The starting design was an antibody Fv set against an XRE family transcriptional regulator from Coriobacteriia.

Target: MRMNMKAERARCGLSASEAAKRIGVSTNTLLRWESGKNTPLSENLMKLARLYNCTPDYLLGIGNYRTRITC

Starting design: VH: QVQLVQSGAEVKKPGASVKVSCKASGYTFTDYEMHWVRQAPGQGLEWMGRIVPEDGDTKYAPRLQDRVTMTRDTSTSTVYMELSSLRSEDTAVYYCARDDTSDPMYWGQGTTVTVSS VL: DVVMTQSPLSLPVTLGQPASISCKSSQSLLDSDGDLLLNWFQQRPGQSPRRLIYWASRRASGVPDRFSGSGSGTDFTLKISRVEAEDVGVYYCMQDLQSRWTFGQGTRLEIK

All structures and outcomes here were computed, not measured. Numbering is sequential along each chain; H: and L: mark the binder's heavy and light chains, and target residues have no prefix.

Acidic binder residues met basic ones on the target, with salt bridges from H:D31 to K6, H:E54 to R9, H:D99 and L:D96 to R32, and H:D100 and H:D103 to K37. CDR-H2 also lay along S15 to S17, while CDR-L1 reached W33, L41 and N44. Each variant was built on the best design so far and compared with it, and only improvements were carried forward.

The first variant combined H:E54Y and L:D33S. Besides pairing with R9, H:E54 had hydrogen-bonded to the A16 backbone. L:D33 had hydrogen-bonded to W33, N44 and the L41 backbone, and rested against P40. The variant was predicted to perform far worse than the start. It had no reliable pose, and either lost carboxylate could have been responsible.

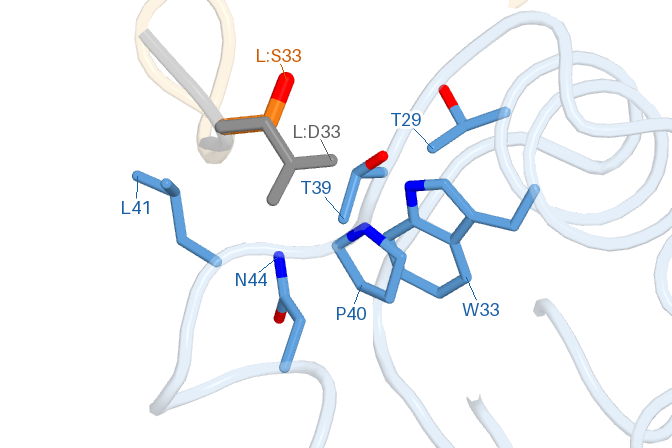
L:D33S laid onto the earlier pose, with the old side chain gray, the new one orange, and target residues including W33, L41 and N44 blue. The close-ups each come from a single predicted structure, whose polar contacts are dashed; some don't hold up in repeat predictions, and the text doesn't count them.

H:E33D and H:D99Y changed two hydrogen-bond partners of N28, the latter also paired with R32. With both in the binder, predicted affinity fell sharply. No dependable pose emerged; shortening one acid or replacing the other with a ring may have disrupted this polar cluster.

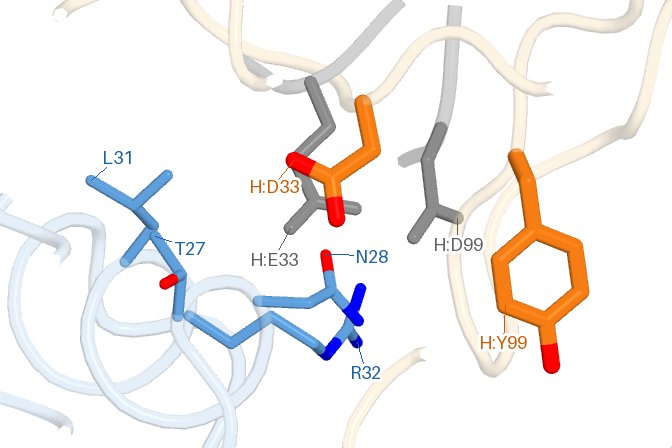
H:E33D and H:D99Y beside T27, N28, L31 and R32.

H:S102P and L:S99G replaced serines that had hydrogen-bonded to K37 and the N28 backbone, respectively. Introducing them raised predicted affinity, and both were kept. H:P102 rested against K37, L:G99 only grazed S26, and L:D96 lost its salt bridge to R32. Proline may have steadied CDR-H3, or glycine relaxed CDR-L3, but neither was tested alone.

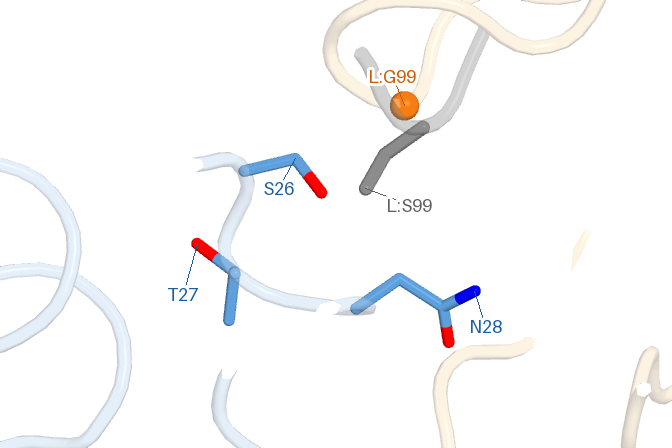
L:S99G beside S26, T27 and N28.

H:D103R reversed the charge of a residue that had lain against K37 in a salt bridge. The swap left a weaker predicted binder. Arginine put a positive charge near the lysine, and repulsion probably outweighed a new hydrogen bond from H:Y32 to K37 and the restored pairing of L:D96 with R32.

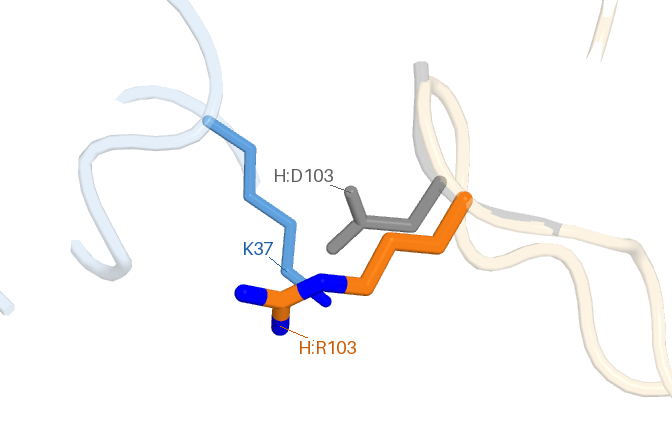
H:D103R beside K37.

L:D33F put an aromatic ring where aspartate had hydrogen-bonded to W33, L41 and N44. The variant showed greatly reduced computed binding. It could not be placed reliably, plausibly because phenylalanine is bulky and its side chain cannot make those bonds.

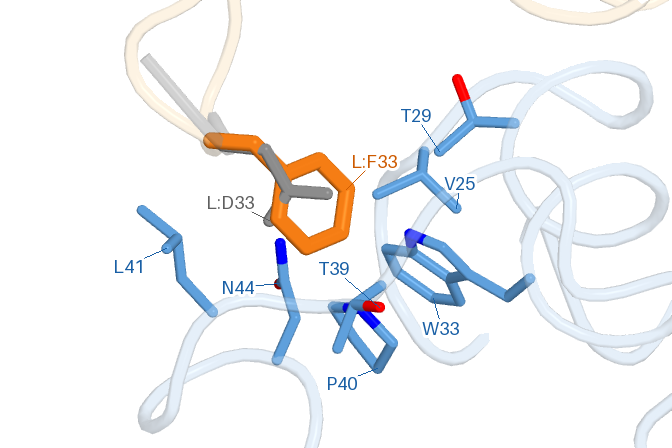
L:D33F laid onto the earlier pose, near W33, P40, L41 and N44.

H:E54D shortened the acid that had reached R9 and the A16 backbone. The model said this weakened the interface. Both contacts survived and L:D96 regained R32, but neighboring H:D55 lost its hydrogen bond to the S17 backbone. The loop may have shifted to make up for the shorter reach.

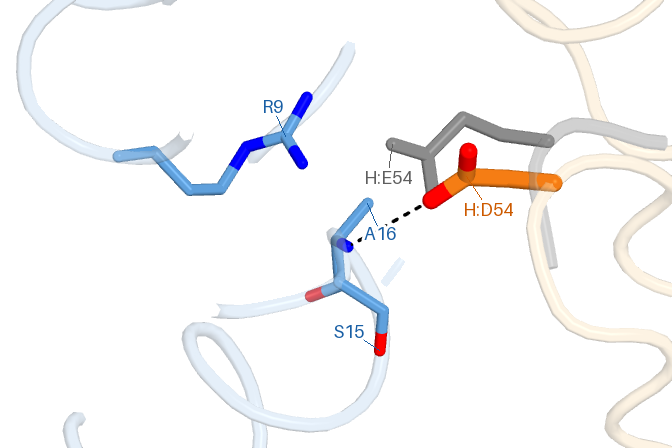
H:E54D beside R9, S15 and A16.

H:E33Y came with L:D35Q. The glutamate had pressed against N28 and bonded to its backbone, while the aspartate had only brushed N38. The variant was predicted to perform far worse than the best design so far. Its pose was uncertain, so crowding of N28 by tyrosine was only one possible cause.

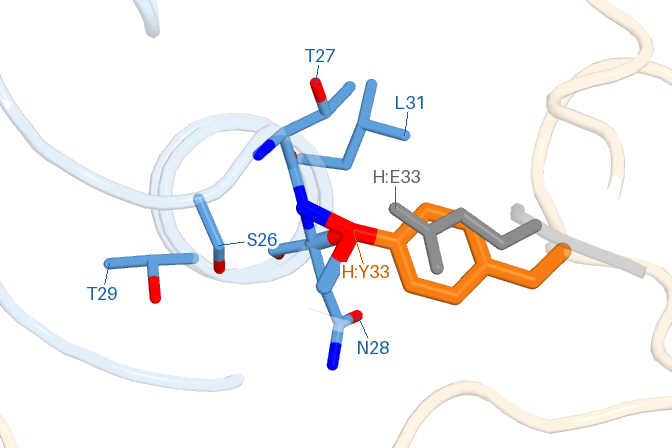
H:E33Y near T27, N28, T29 and L31.

H:D57N exchanged an acid resting on S17 for an amide of similar size. With it in the binder, predicted affinity fell. Asparagine still rested on S17, so the contacts did not explain the loss.

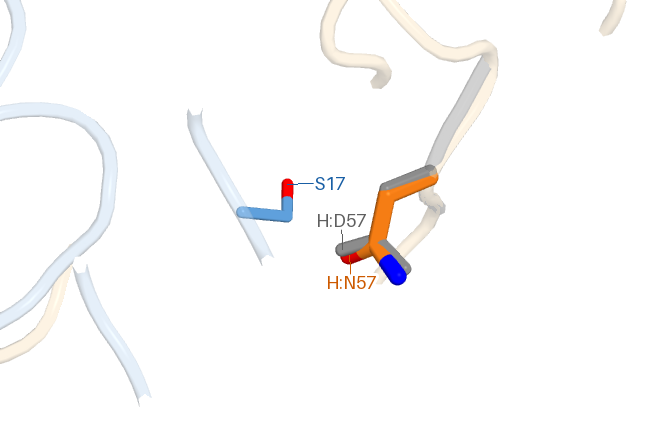
H:D57N beside S17.

H:P53G replaced a CDR-H2 proline that had made no lasting contact with the target. Introducing it raised predicted affinity, and it joined H:S102P and L:S99G. Glycine made no lasting contact either. Its freer backbone may have let H:E54 and H:D55 settle more comfortably, though the contacts showed no such change.

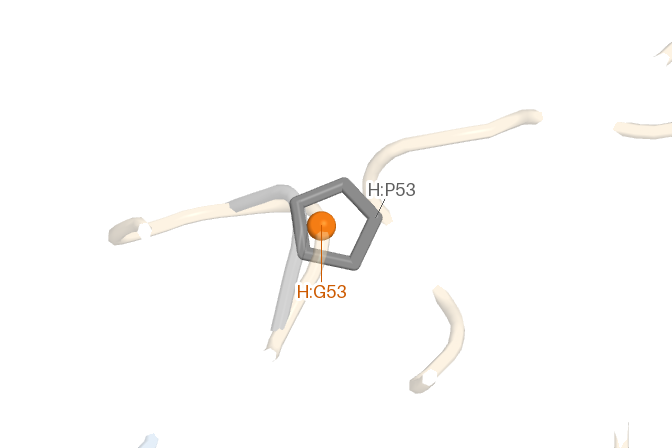
H:P53G, with no target residue close enough to draw.

L:D33A trimmed the aspartate that had engaged W33, P40, L41 and N44. The swap left a weaker predicted binder. Alanine merely skimmed the site, and L:S32 also lost its hydrogen bond to N44. Since both a small and a large nonpolar residue had fared worse, the aspartate's hydrogen bonds probably mattered, beyond its size.

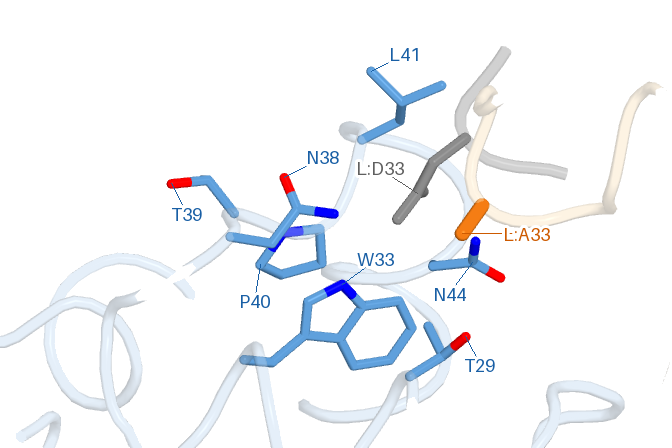
L:D33A near T29, W33, L41 and N44.

H:Y32S and L:Q98L altered two peripheral residues: the tyrosine had brushed L31 and K37, and the glutamine G24 to S26. The variant showed reduced predicted binding. L:L98 nestled against V25 and H:S32 grazed N28 and L31, but H:R98 now lay near K37. That meeting of like charges may have cost more than the new packing gained.

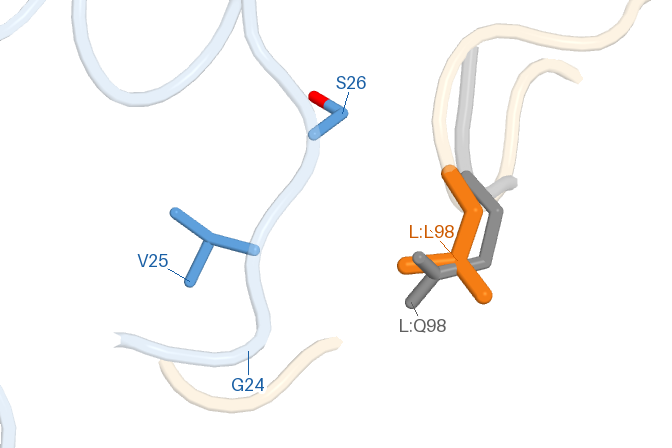
L:Q98L beside G24, V25 and S26.

H:D57E lengthened the acid on S17, while L:D33F again replaced the partner of W33, L41 and N44. The model said the pair greatly weakened the interface. No trustworthy pose remained. Because L:D33F had done this alone, the result revealed little about H:D57E.

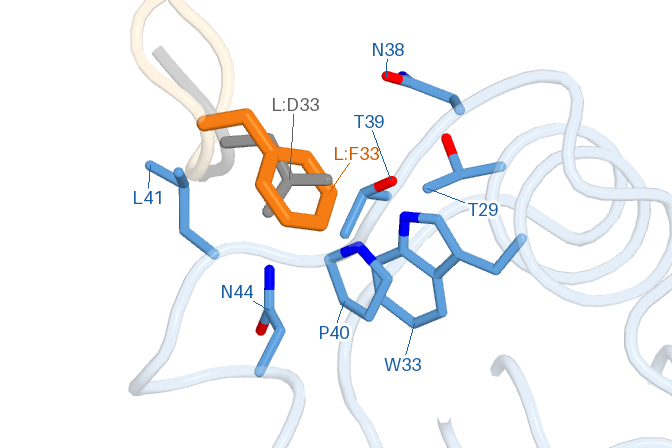
L:D33F laid onto the earlier pose, near W33, N38, L41 and N44.

H:E54R put a base where glutamate had held R9 and A16. The variant was predicted to perform far worse than the best design so far. It found no clear placement, probably because attraction to R9 had become repulsion. Together with the tyrosine and aspartate variants, this suggested a need for both negative charge and length.

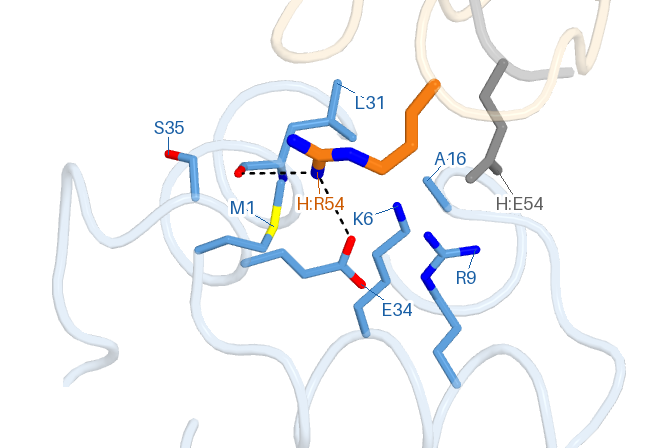
H:E54R near K6, R9, A16 and E34.

H:Y32P and H:D103T changed the tyrosine that had brushed L31 and K37 and an aspartate paired with K37. With both in the binder, predicted affinity fell steeply. Proline made no consistent contact, and threonine only grazed K37. The lost salt bridge probably contributed, and proline may also have distorted CDR-H1.

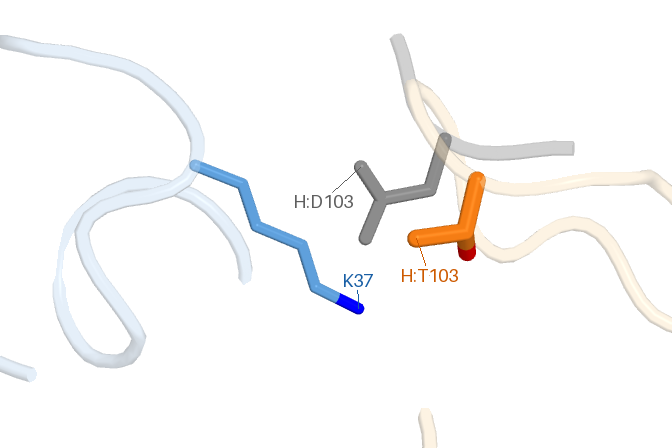
H:D103T beside K37.

H:D100Y and L:S32Q replaced the other acid on K37 and a serine hydrogen-bonded to N44. Introducing them greatly lowered predicted affinity. The pose was unresolved, and either larger side chain could have disturbed its polar site.

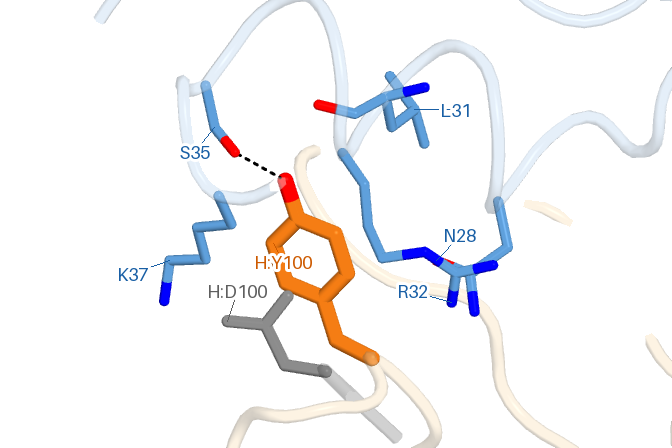
H:D100Y near L31, R32, S35 and K37.

H:D100Y was also paired with H:R50E, changing that K37 partner and an arginine that had skimmed T27. These swaps left a far weaker predicted binder, again without a reliable pose. Two such results cast suspicion on H:D100Y, though neither isolated it.

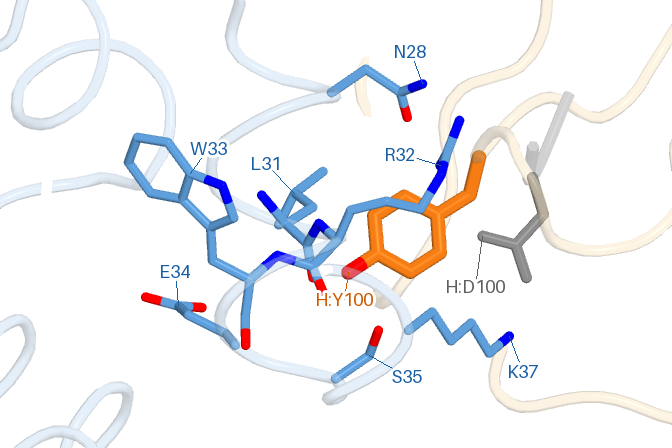
H:D100Y laid onto the earlier pose, near R32, E34, S35 and K37.

H:D103G removed a side chain that had lain against K37 and paired with its charge. The variant showed reduced computed binding. Glycine made no stable contact, H:P102 came off K37, and H:R98 approached that lysine. H:D99 gained a hydrogen bond to N28 and H:T101 leaned on R32, apparently too little compensation. As with arginine and threonine here, the missing negative charge was a likely cost.

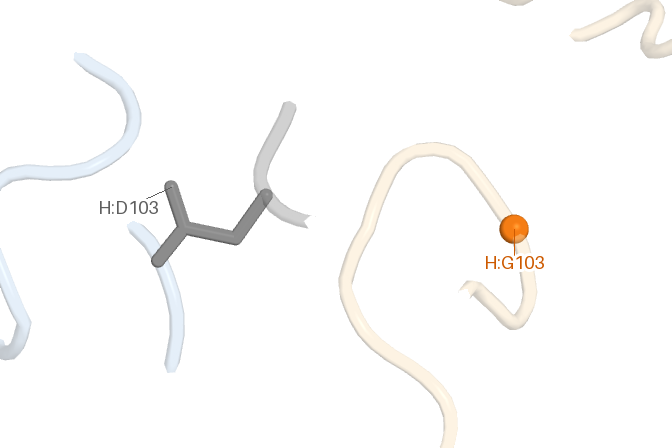
H:D103G with the old binder laid onto the new pose and no target residue close enough to draw.

The best design overall carried H:P53G, H:S102P and L:S99G. It was predicted to bind far better than the start, with moderate confidence in its modelled interface.

Final design: VH: QVQLVQSGAEVKKPGASVKVSCKASGYTFTDYEMHWVRQAPGQGLEWMGRIVGEDGDTKYAPRLQDRVTMTRDTSTSTVYMELSSLRSEDTAVYYCARDDTPDPMYWGQGTTVTVSS VL: DVVMTQSPLSLPVTLGQPASISCKSSQSLLDSDGDLLLNWFQQRPGQSPRRLIYWASRRASGVPDRFSGSGSGTDFTLKISRVEAEDVGVYYCMQDLQGRWTFGQGTRLEIK

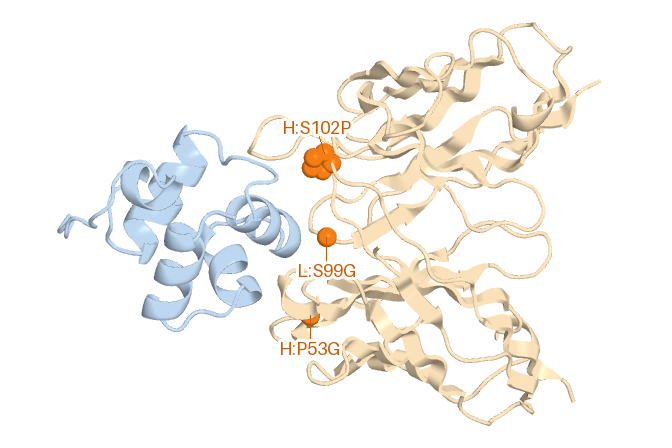
The whole final complex, with the target pale blue, the binder pale orange and the side chains that differ from the start as orange spheres.

Against this target, the predictions favored acids facing the basic residues: H:D31 at K6, a full-length glutamate at H:E54 for R9, H:D99 at R32, and both H:D100 and H:D103 at K37. They also favored a compact hydrogen-bond acceptor, L:D33, among W33, L41 and N44. Single swaps supported H:E54, H:D103, L:D33 and, beside S17, H:D57; the case for the others rested on contacts or paired swaps. Hydrogen bonds from H:E33, H:D55 and L:S32, with H:V52 against T27 and L:W55 against N38, completed the interface.

The predictions disfavored neutralizing, reversing or shortening the tested acids, putting aromatic rings in their place, or bringing positive charge near R9 or K37. The predicted gains came from leaving those acids in place and making glycine and proline swaps in the loops around them.